The chosen site on the HTH arsR-type domain-containing protein posed a mixed chemical problem. Its largely helical surface held a pair of arginines, a glutamate, a hydrophobic patch and several uncharged polar groups, all within reach of one 63-residue minibinder. Structures and outcomes alike came from computer prediction, with nothing measured in a laboratory.

Target sequence: MSRPLYQLKAEFFKTLGHPARIRVLELLSQREHAVAEMLPEVGIEATNLSQHLALLRRAGLVATRKEGSNVYYSLTSPQVAELLAVARAILTGVLSGQVELLEDLRTAASSVVATGQATDMPDSASGGH

Starting binder: QRRRGAVTEAEFAAALSRLAPLYRRLKAEKGSVSMEEFQALARSVTDDEEDIDDFTDFYLIEQ

This is the structural model for those sequences.
């Protein structure tokens, strides 16, 4: 047993750490895709797509099945799709905080002689109950 | 027997980079290239059978 789990996790995240590979996994989270279908959706050169697909397949994240002259790719586990959803949720929280900061800065910069009697902003006011 | 890591990725990428222009030239000259012909061409740039199998994605994209 040669490698501790945190090193394997780091390698796993390196495998995910490319925009083209993320886009492939996003497409496959929706449904399986033929190789030729993915090319325009990923928007990269064919040799690069082939390299990314081989890397994902060898990492065990995607699998293939043949149907006639077509090869279809799918996720090996629905947990890959779940991981991408969690990553999106984390990123959304980060980006929402940046939008809130930018809005605060824009409001302060726009404030000439503000309506200085601004009331407390209702936060997540549910209205009642 | 198991090959891993950046060296294996680099070898795959190098072989595919050599193969792609050869295939594109052959296809331009012949109009179409069978999977068997493609694999024979792939064997001229590598002897790694796993890489050759994985190059079929490129063939299918470019067909």
């Amino acid at each position: 047993m040669s490698r501790p789990l945190y090193q394997l996790k780091a390698e796993f995240f390196k495998t995910l750490g490319h925009p083209a590979r993320i886009r492939v996994l996003e497409l496959l989270s929706q449904r399986e895709h033929a190789v030729a279908e993915m090319l325009p959706e990923v928007g990269i050169e064919a040799t690069n797509l082939s390299q990314h697909l081989a890397l994902l397949r060898r990492a065990g994240l995607v699998a293939t099945r043949k149907e006639g002259s077509n090869v279809y790719y799918s996720l090996t586990s629905p947990q890959v799709a779940e991981l991408l959803a969690v990553a999106r949720a984390i990123l959304t929280g980060v980006l929402s905080g940046q939008v809130e900061l930018l809005e605060d800065l824009r409001t302060a910069a726009s404030s000439v002689v503000a309506t200085g009697q601004a009331t407390d902003m209702p936060d997540s006011a549910s209205g009642g109950h | 027997q198991r090959r891993r890591g950046a060296v294996t990725e680099a070898e795959f990428a190098a072989a595919l980079s050599r193969l792609a222009p050869l295939y594109r030239r052959l296809k331009a000259e012949k109009g179409s290239v069978s999977m068997e012909e493609f694999q024979a061409l792939a064997r001229s740039v590598t002897d790694d059978e796993e890489d050759i199998d994985d190059f079929t994605d490129f063939y299918l994209i470019e067909q």

The binder met the site with helices 1 and 3. Each candidate was made from, and compared with, the best design so far, called the parent. Residues below are the binder's unless marked as the target's.

## Candidate 1: Leu60

Predicted annotation for p.Leu60Met: affinity-reducing. In helix 3, Leu60 rested against target Val71, whereas methionine reached target Ser69 in a loop. Trading a hydrophobic partner for a polar one may have been the cost, and leucine stayed.

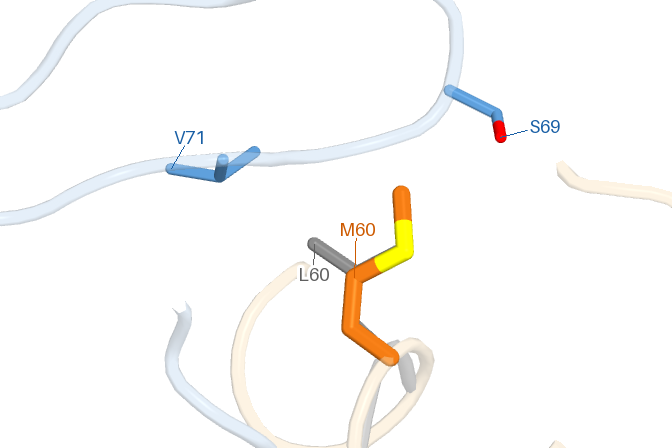
The p.Leu60Met site with target Ser69 and Val71, showing the old side chain in gray, the new in orange and target residues in blue. Dashes in these pictures mark polar contacts in a single prediction; only those that persist from model to model count as bonds in the text.

## Candidate 2: Asp51

According to the prediction, the p.Asp51Glu variant bound far worse than the parent. Asp51 in helix 3 had formed a salt bridge with target Arg58, but the variant could not be placed reliably. Glutamate preserved the charge and added a methylene, so length probably mattered.

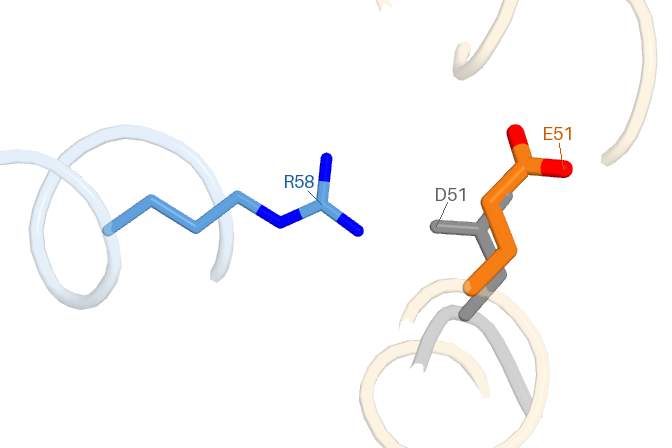
The p.Asp51Glu substitution beside target Arg58.

## Candidate 3: Asp51, Leu60 and Glu62

From what the model said, p.Asp51Glu/p.Leu60Lys/p.Glu62Asn likely diminished binding greatly. The original residues had touched target Arg58, Val71 and Ala46, respectively, and no dependable complex emerged without them. Glu51 had already been damaging alone, so the other substitutions could not be judged.

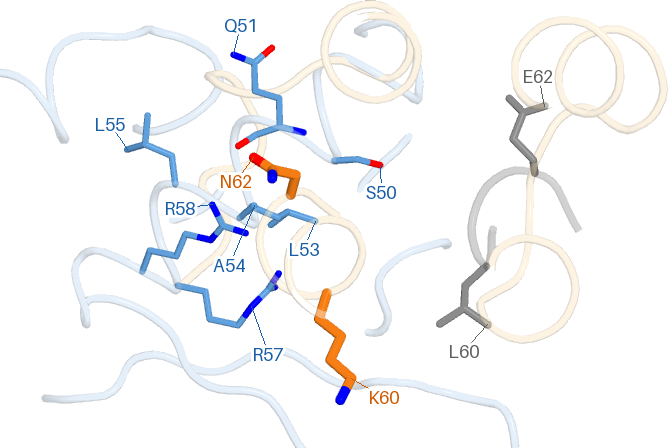
Substitutions p.Leu60Lys/p.Glu62Asn overlaid on the parent's pose, with target residues including Ser50, Ala54 and Arg58.

## Candidate 4: Phe58

The predicted effect of p.Phe58Val was much weaker binding. Phe58 in helix 3 had lain against target Ala46 and Thr47, with a backbone hydrogen bond to target Ser50. The variant's placement was uncertain. Valine, smaller and less suited to helices, probably could not stand in for the ring.

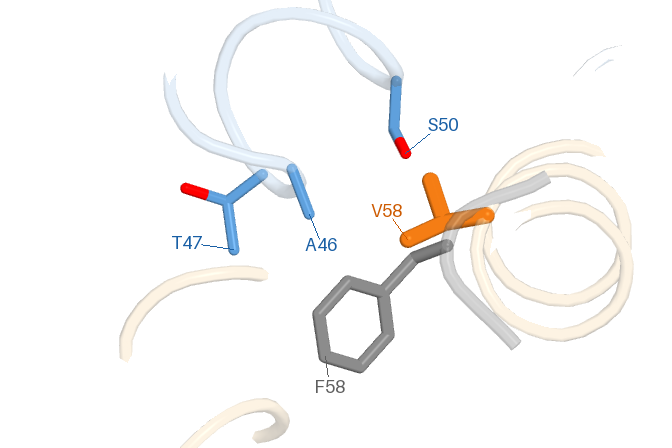
The p.Phe58Val variant laid onto the parent's pose, with target Ala46, Thr47 and Ser50.

## Candidate 5: Asp57

Predicted annotation for p.Asp57Ser: affinity-enhancing. Asp57 in helix 3 had touched target Val35, Ser50 and Tyr73, hydrogen-bonding to that tyrosine and pairing with target Arg57. Serine instead hydrogen-bonded to target Ser50, which lost its backbone bond with Phe58. Meanwhile, Glu50 gained a salt bridge to target Arg57, and Ala13 met target Gln51. A small hydroxyl perhaps suited this spot better while another acid served the arginine. This candidate became the parent.

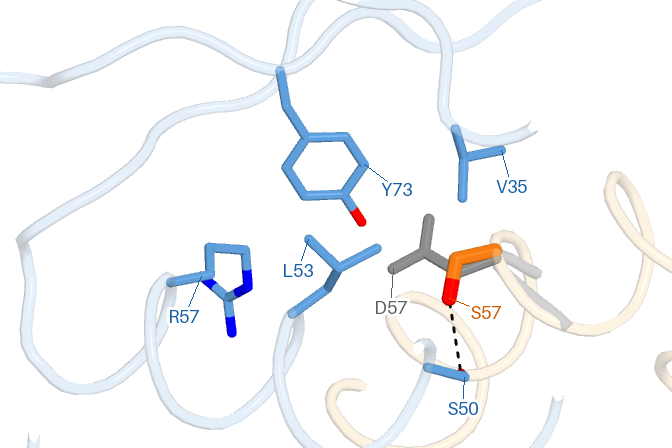
The p.Asp57Ser substitution among target Val35, Ser50, Leu53, Arg57 and Tyr73.

## Candidate 6: Ala13

According to the prediction, the p.Ala13Gly variant bound about as well as the parent. Removing this helix 1 methyl left little contact with target Gln51, and Asp54 lost its packing against target Arg57. Neither contact seemed decisive, and the parent was retained.

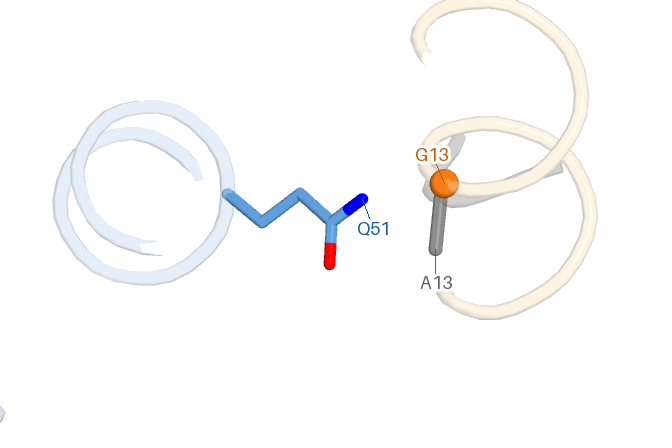
The p.Ala13Gly substitution beside target Gln51.

## Candidate 7: Glu9, Glu50 and Asp54

From what the model said, p.Glu9Gln/p.Glu50Asp/p.Asp54Gly likely weakened binding severely. Glu9 in helix 1 had touched target Leu55, while Glu50 and Asp54 in helix 3 each bridged target Arg57 and Arg58. No trustworthy arrangement was found for the variant. Shortening one arginine partner and removing another was a plausible cause, though neither change was isolated.

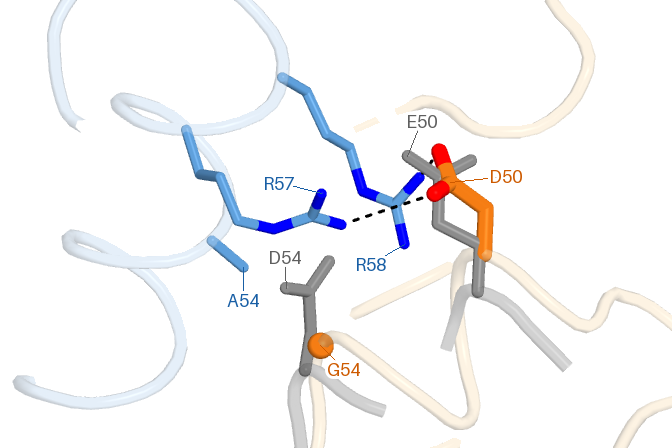
Substitutions p.Glu50Asp/p.Asp54Gly with target Ala54, Arg57 and Arg58.

## Candidate 8: Glu9, Ala13 and Asp53

The expected effect of p.Glu9Gln/p.Ala13Gly/p.Asp53Leu was weaker binding. Gln9 kept the contact with target Leu55 and added a hydrogen bond to the backbone of target Gln51, which Gly13 hardly reached. Asp53 in helix 3 had lacked a steady partner, and leucine only grazed target Arg57. Glu50, however, lost its packing against both target arginines and its salt bridge to target Arg58, which may have outweighed the new bond.

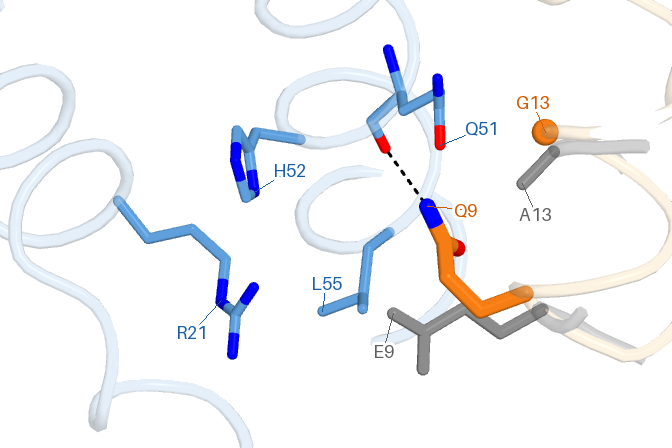
Substitutions p.Glu9Gln/p.Ala13Gly with target Arg21, Gln51, His52 and Leu55.

## Candidate 9: Glu9, Phe12 and Glu50

Predicted annotation for p.Glu9Arg/p.Phe12Thr/p.Glu50Tyr: strongly affinity-reducing. Arg9 gained a hydrogen bond to target Thr15, and Ala13 and Leu16 added contacts. But where Phe12 in helix 1 had covered target Gln51, Ala54 and Arg58, threonine only brushed the latter two. Tyr50 lay against the target arginines without salt bridges, and Phe58 and Glu62 left target Ala46. Losing both a ring and a charge probably outweighed the gains.

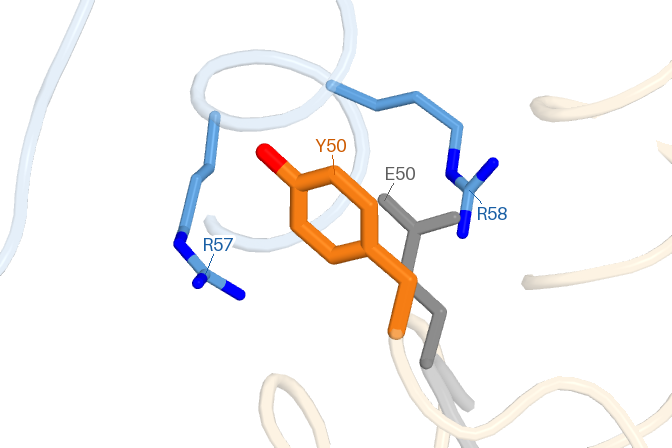
The p.Glu50Tyr substitution with target Arg57 and Arg58.

## Candidate 10: Glu62

According to the prediction, the p.Glu62Tyr variant bound much worse than the parent. Glu62, near the end of helix 3, had touched target Ala46 and sat close to the like-charged target Glu45. Removing that repulsion might have seemed helpful, yet the variant had no reliable binding mode. The contacts did not explain this result.

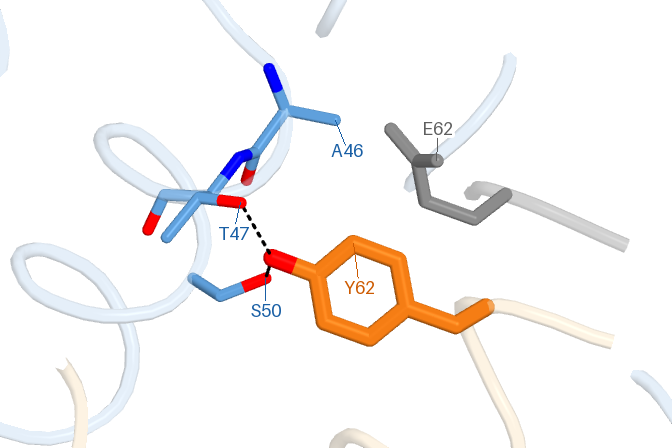
The p.Glu62Tyr substitution with target Ala46, Thr47 and Ser50.

## Candidate 11: Glu50

From what the model said, p.Glu50Tyr alone likely diminished binding sharply. Glu50 had paired with target Arg57 and Arg58 and shared a backbone hydrogen bond with the latter. With tyrosine, the complex could not be modelled confidently, suggesting that a neutral ring was a poor replacement for the carboxylate.

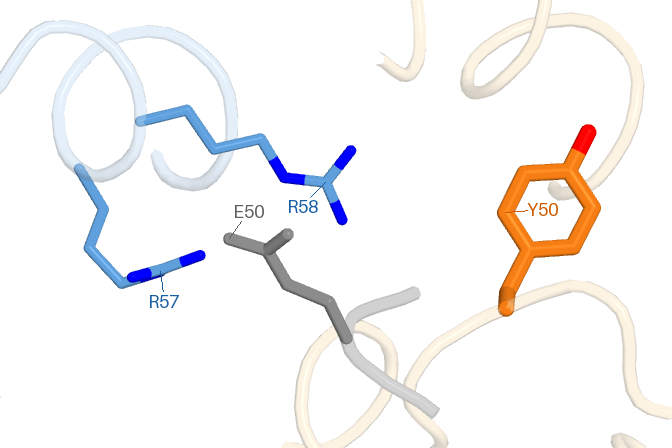
The p.Glu50Tyr variant laid onto the parent's pose, with target Arg57 and Arg58.

## Candidate 12: Glu9, Ala13 and Ile61

The computed effect of p.Glu9Gln/p.Ala13Gly/p.Ile61Met was stronger binding. In helix 3, Met61 kept isoleucine's contacts with target Val35, Leu39, Ala46 and Leu49 and also reached target Ser50. Gln9 again bonded to the backbone of target Gln51, Gly13 scarcely touched that residue, and Glu62 left target Ala46.

Candidate 8 had shared the first two substitutions, so the difference lay in adding Met61, keeping Asp53, or both. Flexible methionine may have fitted the hydrophobic patch more closely. All three substitutions passed into the new parent.

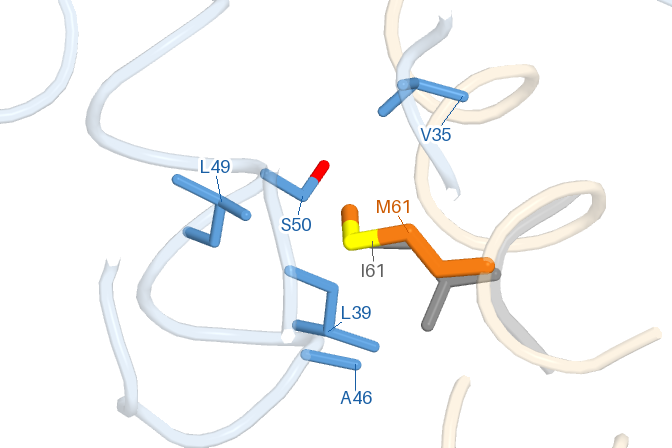
The p.Ile61Met substitution among target Val35, Leu39, Ala46, Leu49 and Ser50.

## Candidate 13: Ala40, Met61 and Glu62

Predicted annotation for p.Ala40Arg/p.Met61Leu/p.Glu62Val: strongly affinity-reducing. Position 40 in helix 2 made no lasting target contact either way. Leu61 no longer reached target Leu49 or Ser50, and Val62 only skimmed target Ala46. Glu50 also lost its salt bridge to target Arg58, and Phe58 its contact with target Ala46. Poorer seating of helix 3 was plausible, but no single substitution could be blamed.

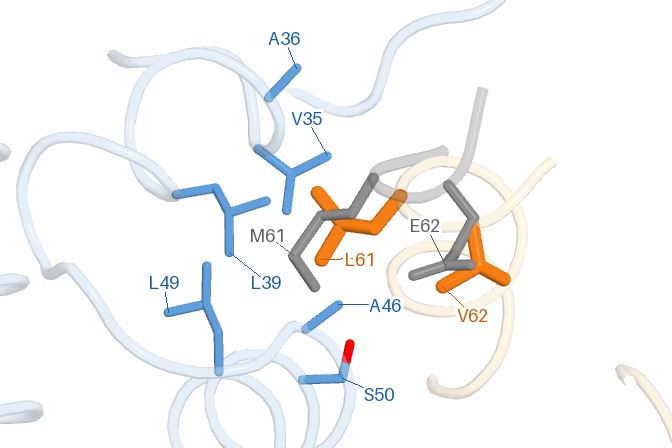
Substitutions p.Met61Leu/p.Glu62Val with target Val35, Ala36, Leu39, Ala46, Leu49 and Ser50.

## Candidate 14: Arg24

According to the prediction, the p.Arg24Tyr variant bound far more weakly than the parent. Arg24 in helix 1 had formed a salt bridge with target Glu45, whereas tyrosine found no steady partner. The bridge from Glu50 to target Arg58 also disappeared. New contacts, including a bridge from Asp53 to target Lys66, apparently could not compensate.

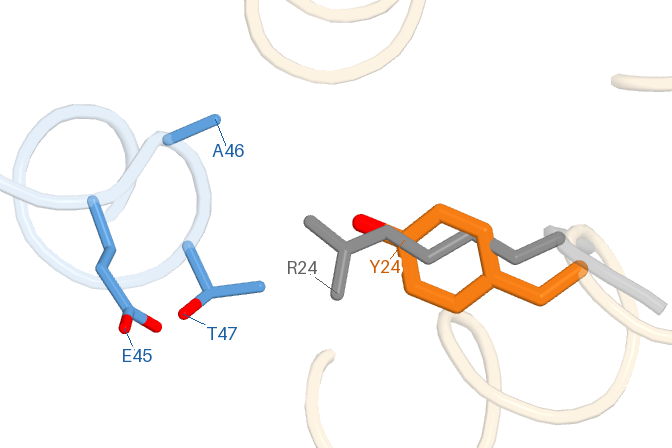
The p.Arg24Tyr substitution with target Glu45, Ala46 and Thr47.

## Candidate 15: Phe12

From what the model said, p.Phe12Tyr likely enhanced binding. The ring stayed against target Gln51 and Ala54, left target Arg58, and gained packing and a hydrogen bond with target Ser50. The added hydroxyl probably supplied a polar link while preserving the broad aromatic surface. This candidate became the parent.

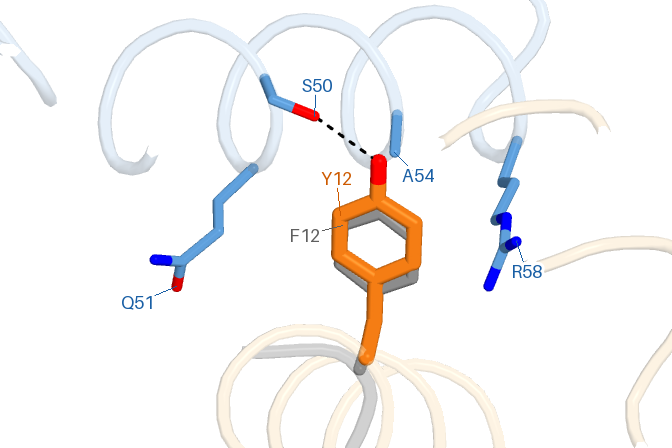
The p.Phe12Tyr substitution with target Ser50, Gln51, Ala54 and Arg58.

## Candidate 16: Arg3

With p.Arg3Lys, binding was expected to be neither appreciably stronger nor weaker. Neither side chain engaged the target steadily from the start of helix 1. Ser57 moved its hydrogen bond from target Ser50 to target Tyr73, with some added packing nearby, apparently an even exchange. Arginine was kept.

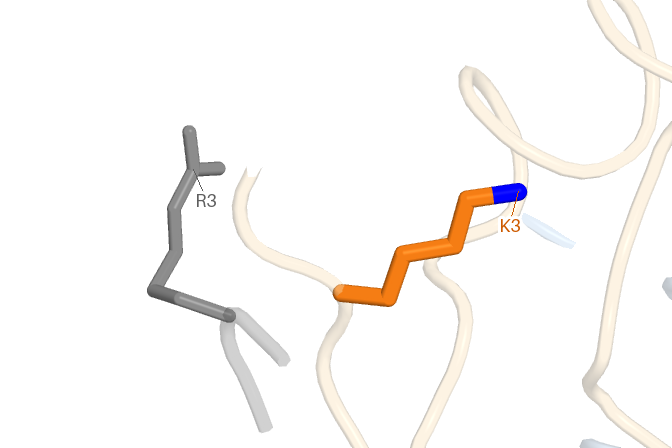
The p.Arg3Lys site with the parent laid onto the new pose and no target residue close enough to draw.

## Candidate 17: Met35

Predicted annotation for p.Met35Arg: strongly affinity-reducing. Met35 in helix 2 had no stable target contact, yet the variant could not be positioned with confidence. Interface contacts offered no explanation, although the new charge might have disturbed the binder's own fold.

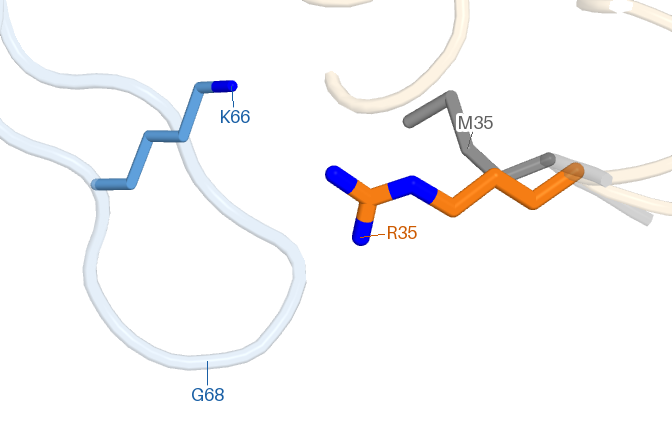
The p.Met35Arg variant laid onto the parent's pose, with target Lys66 and Gly68.

## The resulting design

Candidate 15 was the best overall. It carried p.Glu9Gln/p.Phe12Tyr/p.Ala13Gly/p.Asp57Ser/p.Ile61Met, had a confidently modelled interface, and was predicted to bind far better than the starting design.

Final binder: QRRRGAVTQAEYGAALSRLAPLYRRLKAEKGSVSMEEFQALARSVTDDEEDIDDFTSFYLMEQ

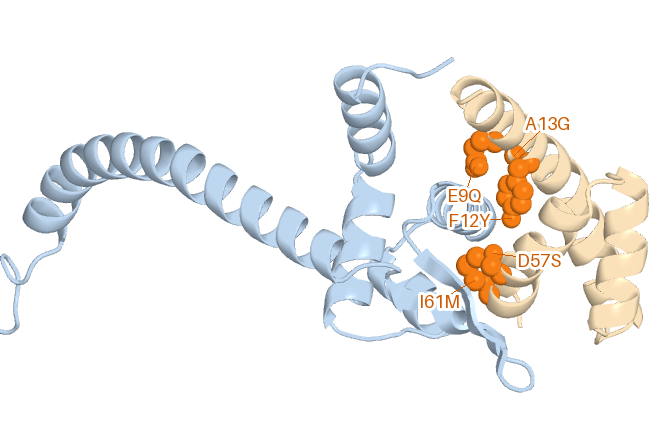
The final complex, with the target in pale blue, the binder in pale orange and side chains that differ from the start as orange spheres.

## What the predictions favored

The predictions favored complementary charges: Glu50, Asp51 and Asp54 facing the target's Arg57 and Arg58 pair, and Arg24 facing target Glu45. Around target Ser50 and Gln51, they preferred neutral hydrogen-bonding groups, namely a small Ser57, an aromatic Tyr12 and possibly Gln9. The favored hydrophobic contacts came from a ring at position 58, leucine at 60 and methionine at 61, although Met61, like Gln9, was never tested alone.

The changes to avoid were replacing Arg24 or Glu50 with a neutral ring, lengthening Asp51 and shrinking Phe58. Tyrosine at 62 and arginine at 35 were also strongly disfavored, so neither an apparent charge repulsion nor a lack of target contacts marked a position as safe to change.